Q: The target is a mycothiol maleylpyruvate isomerase N-terminal domain protein from Hyphomicrobiales: MSAKERPQDEREALAALQARQGKGARYDSPASPAAELLLARRGAAYFARKLNELDDIALDGGSSLNGVGRRLIVARVGYEARAMARIAEAAREGHGEESLGDPEQEPDDEILGTCLPAHALRYLFEHAQAHLNVEWRDLTDAAWDHTVVSLKGRRVTPRQTVRERAVTLWLSAVALGNGGRLSDIPGEIRPASISTNDQQS

The starting design is a 73-residue minibinder: MDIMTEAVINQLKGEIDEDQQKKMAIELLKKQIKGVGNPIKYMEENGQEESEVYKQAKRYIEALKERLKELEA

Here is the predicted structure of the unmutated complex.
């Protein structure tokens, strides 16, 4: 699997699913951003691997980002998935302009997340990422492009969140500072000034 | 969203220079130290100083404080 899913393979998988139908599909919709989803899912696996290589004492340490602890990286990556899952859920439910449910509801607090027991912090990422993937798989063709007003007031579609998630996952995995390299990041999402960043570190 | 969230995103993307990174790192450390202090204070007030969660939190905040001291020197 080198670059991205070929349309022929995806069509064959959809046809097989349709032949089994008596229930809803469990495959990404045909309108899904298949290439970006692959980048995000590979990024999730890469981040999970780099996180799993850190024992709990190492997790208490600093990252390769100056002034940022490893626990903060994990908390942010986990809470981002929760926020993106809410966007996908709202888009699936068909609201064009979503009224924020409780306008006083605060986003997740990443700093307080750093105080979770290590196993709970690891579980936060694993559970939130799995939930986000389910929400993306549940989206219909139309829902991928349905505009949602997020809890932070941003107007966004689920399609837009997929590339953003891929960037977060790959960059955060490298930022953990336990052997991930910027050159490991797929070229489609590598920052334009990556050579400049190498000089600054 | 606060300055810490924006700084983390910008550092991850490599969009800021070295001097700006240092200033943001100092601000990030100060906010983390303040925020972690609340759960630590709660555990001290509730007699939880011997718990592994408390010991972990103390190791983390001391690492943050040490790093801050290095950057401000």
């Amino acid at each position: 699997m080198s670059a991205k899913e070929r349309p022929q393979d995806e069509r064959e998988a959809l046809a097989a699913l349709q032949a089994r139908q008596g229930k809803g599909a469990r495959y990404d919709s045909p309108a899904s951003p298949a290439a970006e989803l692959l980048l995000a899912r590979r990024g999730a696996a890469y981040f999970a691997r780099k996180l799993n290589e850190l024992d709990d004492i190492a997790l208490d340490g600093g990252s390769s980002l100056n002034g940022v602890g490893r626990r903060l990286i994990v908390a942010r990556v986990g809470y981002e998935a929760r926020a993106m899952a809410r966007i996908a859920e709202a888009a699936r439910e068909g609201h064009g302009e979503e009224s924020l449910g409780d306008p006083e509801q605060e986003p997740d607090d990443e700093i307080l997340g750093t105080c979770l027991p290590a196993h709970a912090l690891r579980y936060l990422f694993e559970h939130a990422q799995a939930h986000l993937n389910v929400e993306w798989r549940d989206l219909t063709d139309a829902a991928w492009d349905h505009t949602v007003v997020s809890l932070k007031g941003r107007r966004v579609t689920p399609r837009q969140t997929v590339r953003e998630r891929a960037v977060t996952l790959w960059l955060s995995a490298v930022a953990l500072g336990n052997g991930g390299r910027l050159s490991d990041i797929p070229g489609e999402i590598r920052p334009a000034s990556i050579s400049t960043n190498d000089q600054q570190s | 969203m606060d300055i810490m969230t924006e700084a983390v995103i910008n550092q991850l993307k490599g969009e800021i220079d070295e001097d700006q990174q240092k200033k943001m790192a100092i601000e990030l450390l100060k906010k983390q130290i303040k925020g972690v202090g609340n759960p630590i204070k709660y555990m001290e007030e509730n007699g939880q100083e011997e718990s592994e969660v408390y010991k972990q939190a103390k190791r983390y905040i001391e690492a943050l404080k040490e790093r801050l001291k290095e950057l401000e020197a």

How does it sit on the target?

A: All structures and binding effects here come from computation rather than measurement. Binder helix 1 lies against target Leu65, Asn66 and Leu171. Helix 2 runs from the target's Asn66–Gly67 loop to Ile111, Leu112 and Cys115, while helix 3 meets target Asp60, Arg71, Thr114 and Pro117.

Q: In the first round, is Y60W tolerated without loss of affinity?

A: Yes, and predicted affinity even improves greatly. Binder Tyr60, in helix 3, rests against target Arg71 and Thr114. Tryptophan keeps both, reaches target Asp60 and Gly69, and hydrogen-bonds to Thr114. Nearby, binder Gln56 gains a hydrogen bond to target Asp60 and packing against Leu116 and Pro117. The broader ring probably fills this surface better. This design becomes the baseline.

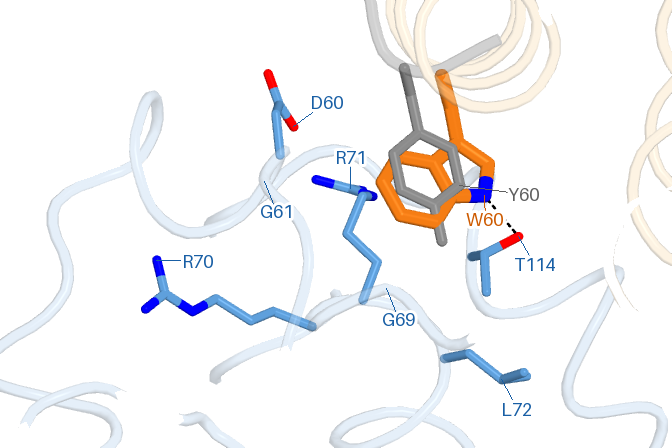
Y60W, with the old side chain gray, the new one orange, and target residues including Asp60, Arg71 and Thr114 blue. The close-ups each come from a single predicted structure, whose polar contacts are dashed; the text follows the consensus of the predictions, so the two can differ.

Q: Is the A25L variant a poorer binder than the baseline?

A: Yes, it is predicted to be far poorer. Binder Ala25, in helix 2, sits against target Asn66. With leucine, no reliable binding arrangement emerges, which suggests there is little room beside this loop.

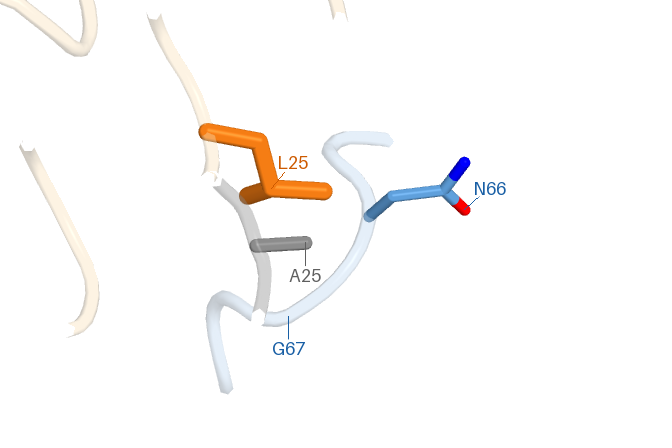
A25L beside target Asn66 and Gly67.

Q: Tell me whether E52K affects binding.

A: It seems to: modelled binding weakens sharply. Binder Glu52, in helix 3, leans on target Pro117. Lysine finds no lasting partner, and binder Gln56 loses its packing against target Cys115, Leu116 and Pro117. Reversing the charge may unsettle this end of the helix.

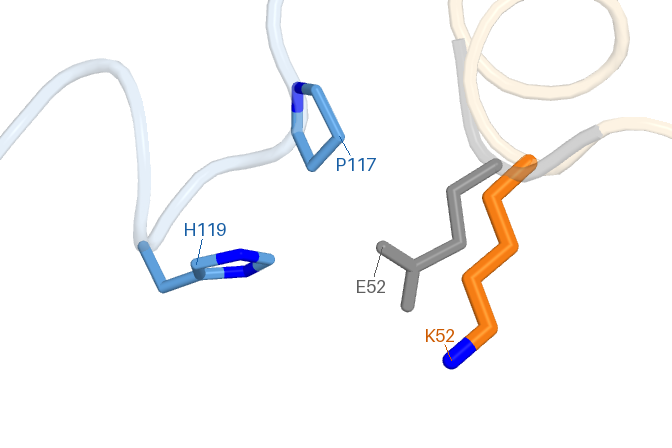
E52K near target Pro117 and His119.

Q: Can the binder take A57I without losing affinity?

A: No, predicted affinity falls. Both side chains touch target Cys115 from helix 3. Binder Arg59 gains a salt bridge to target Asp60, but binder Gln56 loses its hydrogen bond there and its contact with target Arg71, while binder Glu52 leaves target Pro117. The added bulk may nudge the helix out of place.

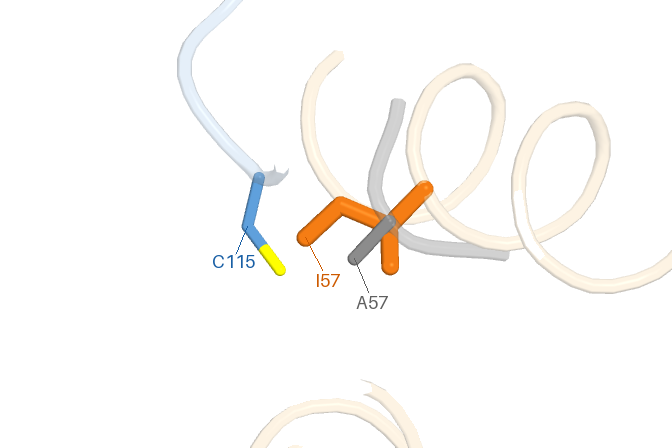
A57I beside target Cys115.

Q: Does A25T make a poorer binder than the baseline?

A: Yes, a much poorer one in the predictions. Where binder Ala25 fits against target Asn66, threonine leaves the docking uncertain. Even a short branched side chain may be too much.

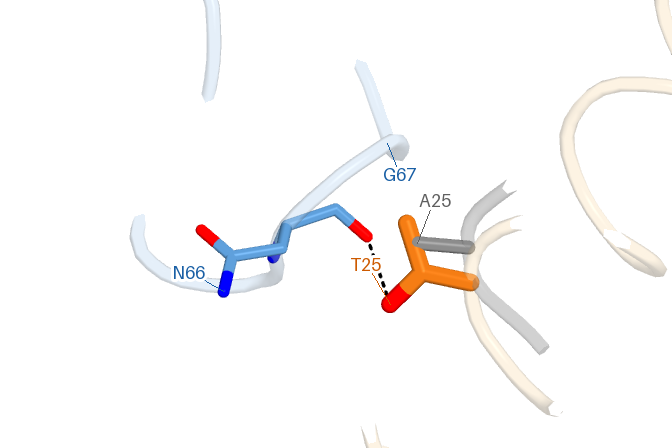
A25T with target Asn66 and Gly67.

Q: Does the mutation E15L affect binding?

A: Apparently so: computed binding weakens. Glu15, in a binder loop, has no consistent target partner. Leucine only grazes target Asn197, and binder Gln56 loses contact with target Leu116. These small shifts don't clearly explain the decline.

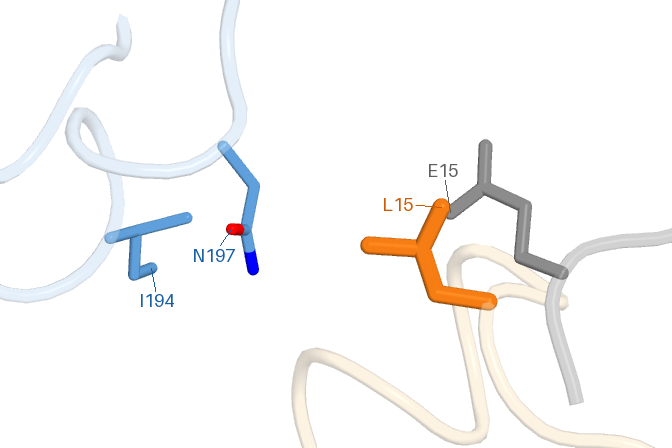
E15L near target Ile194 and Asn197.

Q: Is V53A tolerated?

A: No, a large loss of affinity is predicted. Binder Val53, in helix 3, nestles against target Cys115 and Pro117, and alanine holds neither. Binder Lys31 and Glu52 also lose target Ile111 and Pro117, respectively, and binder Gln56 loses its hydrogen bond to target Asp60. Valine's nonpolar bulk seems to brace the surrounding interface.

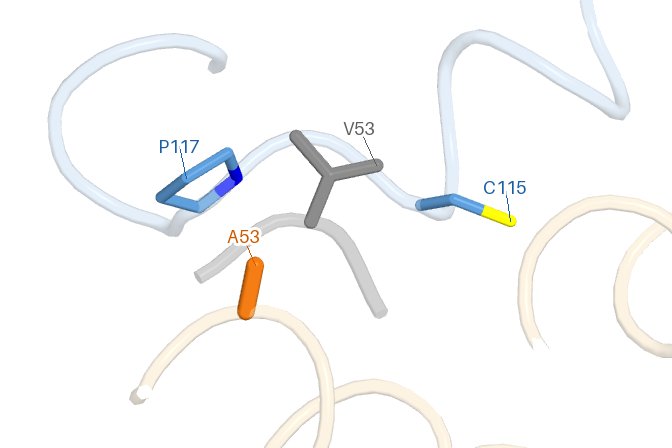
V53A beside target Cys115 and Pro117.

Q: Is the A25S variant a poorer binder than the baseline?

A: Yes, it is expected to be far poorer. The binder can no longer be placed with confidence. Serine is only slightly larger than alanine, so the cost of burying its hydroxyl against target Asn66 may matter alongside size.

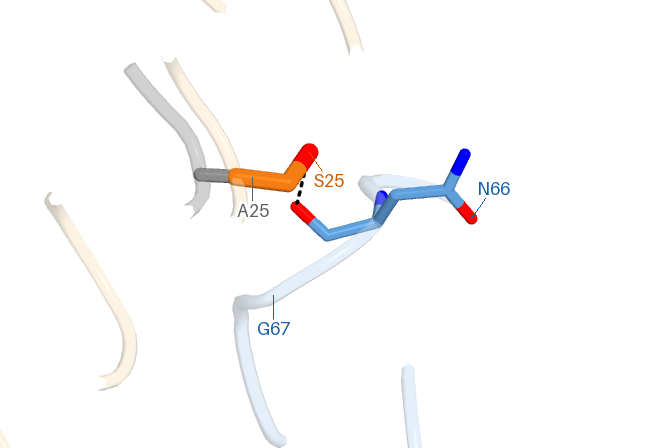
A25S next to target Asn66 and Gly67.

Q: Tell me whether V53L changes binding.

A: It seems to: predicted binding becomes much weaker. The fit of binder Val53 against target Cys115 and Pro117 gives way to a poorly defined complex. Since alanine also fares badly, this spot appears to need valine's particular size and shape.

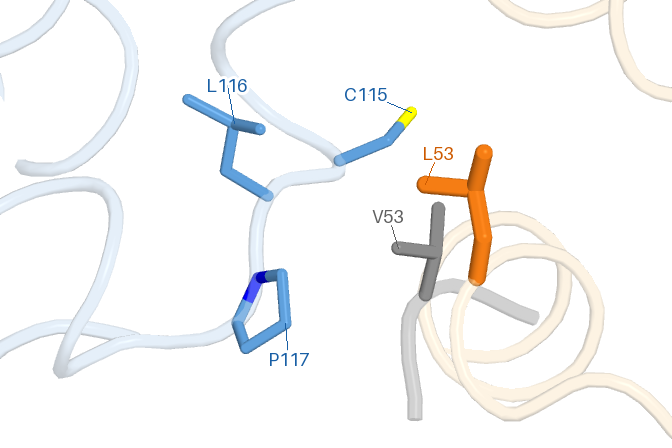
V53L with target Cys115, Leu116 and Pro117.

Q: Does affinity hold up with Q32N?

A: No, computed affinity drops steeply. Binder Gln32, in helix 2, hydrogen-bonds to the backbone of target Gly67 and lies against Leu72 and Ile111. Asparagine yields no dependable placement. It keeps the amide but is one carbon shorter, perhaps too short to reach that backbone.

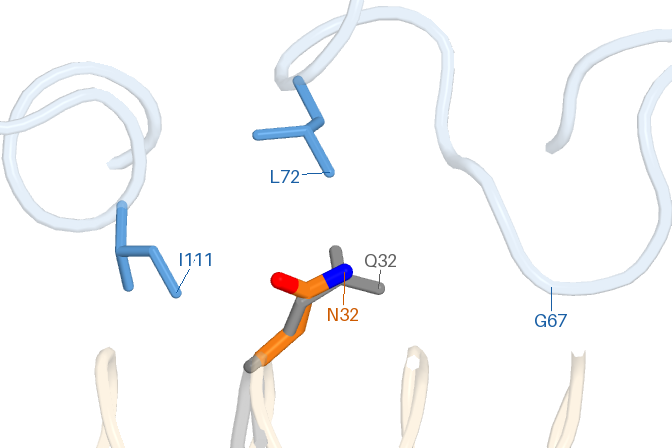
Q32N among target Gly67, Leu72 and Ile111.

Q: Does the Q32T variant bind less well than the baseline?

A: Yes, far less well, by prediction. How it docks is unresolved. Threonine can form hydrogen bonds, but probably cannot span target Gly67, Leu72 and Ile111 as binder Gln32 does.

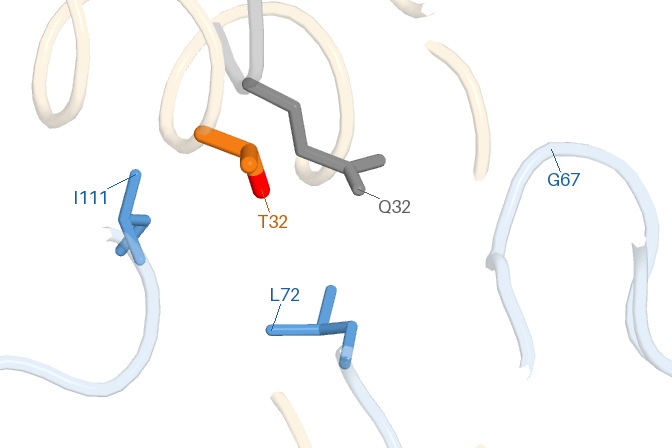
Q32T with target Gly67, Leu72 and Ile111.

Q: Does I3M make a difference to binding?

A: It doesn't appear to: predicted binding is about the same. Ile3, in the binder's opening loop, just brushes target Arg76, and methionine makes no persistent contact. Binder Arg59 gains a salt bridge to target Asp60 without evident benefit. The baseline keeps isoleucine.

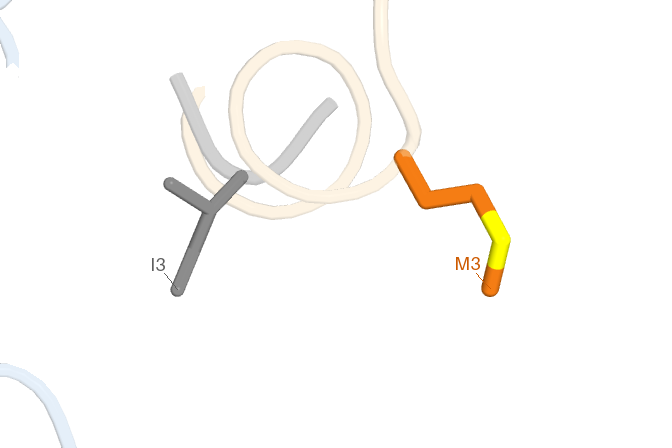
I3M, with the old binder laid onto the new pose.

Q: Is V8E tolerated without loss of affinity?

A: Yes, and modelled affinity even rises substantially. Binder Val8, in helix 1, touches target Leu171. Glutamate instead lies against target Leu65 and forms a salt bridge with Arg76. Binder Met4 loses its contact with that arginine, while binder Ile3 gains target Val77, Glu80 and Thr168. Pairing the charges plausibly helps reseat the binder's opening loop. V8E joins Y60W in the baseline.

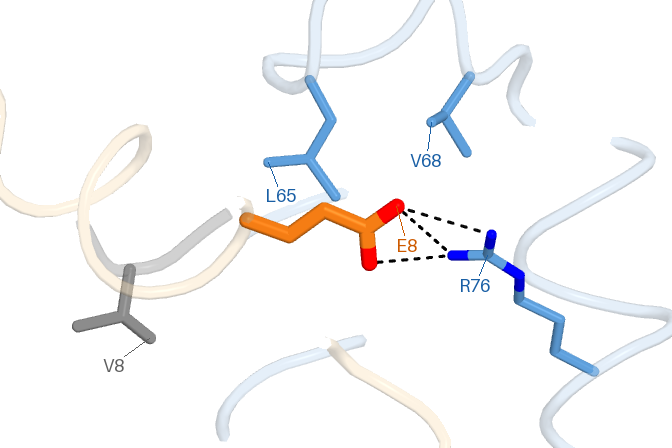
V8E near target Leu65, Val68 and Arg76, with the old binder laid onto the new pose.

Q: Is the Q56K variant a poorer binder than this baseline?

A: Yes, much poorer, as modelled. Binder Gln56, in helix 3, hydrogen-bonds to target Asp60 and contacts Arg71, Cys115, Leu116 and Pro117. Lysine instead puts a positive charge near target Arg71, which likely repels it. Binder Ile3, Lys31 and Glu52 also lose target Val77, Ile111 and Pro117, respectively.

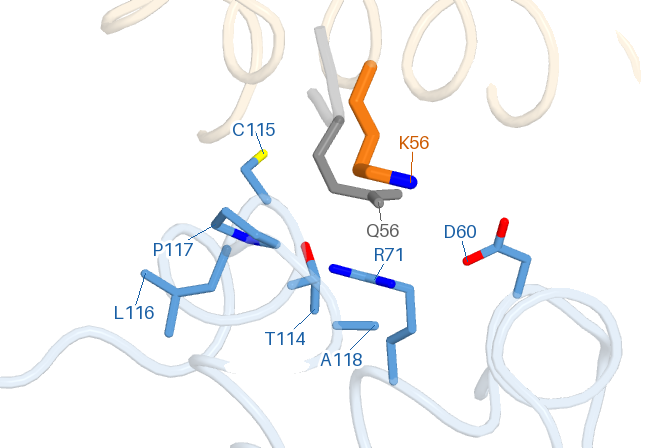
Q56K among target residues including Asp60, Arg71 and Pro117.

Q: Tell me whether A25Q affects binding.

A: It seems to: predicted binding weakens greatly. The contact between binder Ala25 and target Asn66 is replaced by no convincing bound arrangement. As with leucine, threonine and serine, the likeliest reading is that this space suits nothing larger than a methyl group.

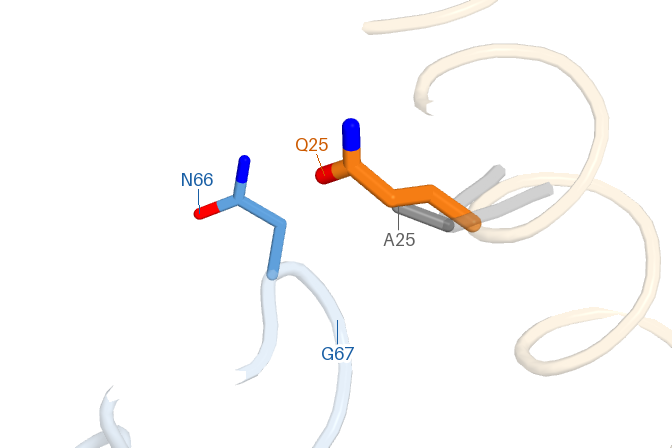
A25Q alongside target Asn66 and Gly67.

Q: Which design comes out best overall?

A: The one carrying Y60W and V8E, which has a confidently modelled interface and is predicted to bind far better than the start: MDIMTEAEINQLKGEIDEDQQKKMAIELLKKQIKGVGNPIKYMEENGQEESEVYKQAKRWIEALKERLKELEA

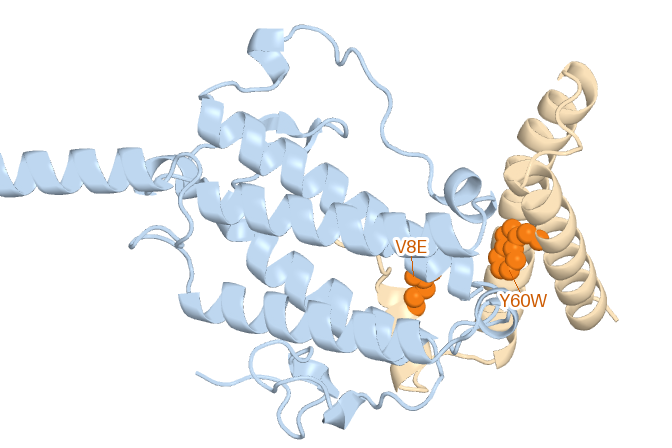
The final complex, with the target pale blue, the binder pale orange, and the Y60W and V8E side chains as orange spheres.

Q: What does this target want from a binder?

A: The predictions favor a large aromatic that can hydrogen-bond, tryptophan, at binder position 60, against target Arg71 and Thr114. They also favor glutamate at position 8, opposite target Arg76. Glutamines at binder positions 32 and 56 supply long, neutral side chains that reach target Gly67 and Asp60. Close packing appears best served by binder Ala25 against target Asn66, and by binder Val53 and Ala57 around target Cys115.

They disfavor enlarging either alanine, resizing that valine, shortening binder Gln32, or placing lysine at binder position 52 or 56. In the binder's loops, leucine at 15 is a predicted loss, and methionine at 3 brings no gain in the Y60W background.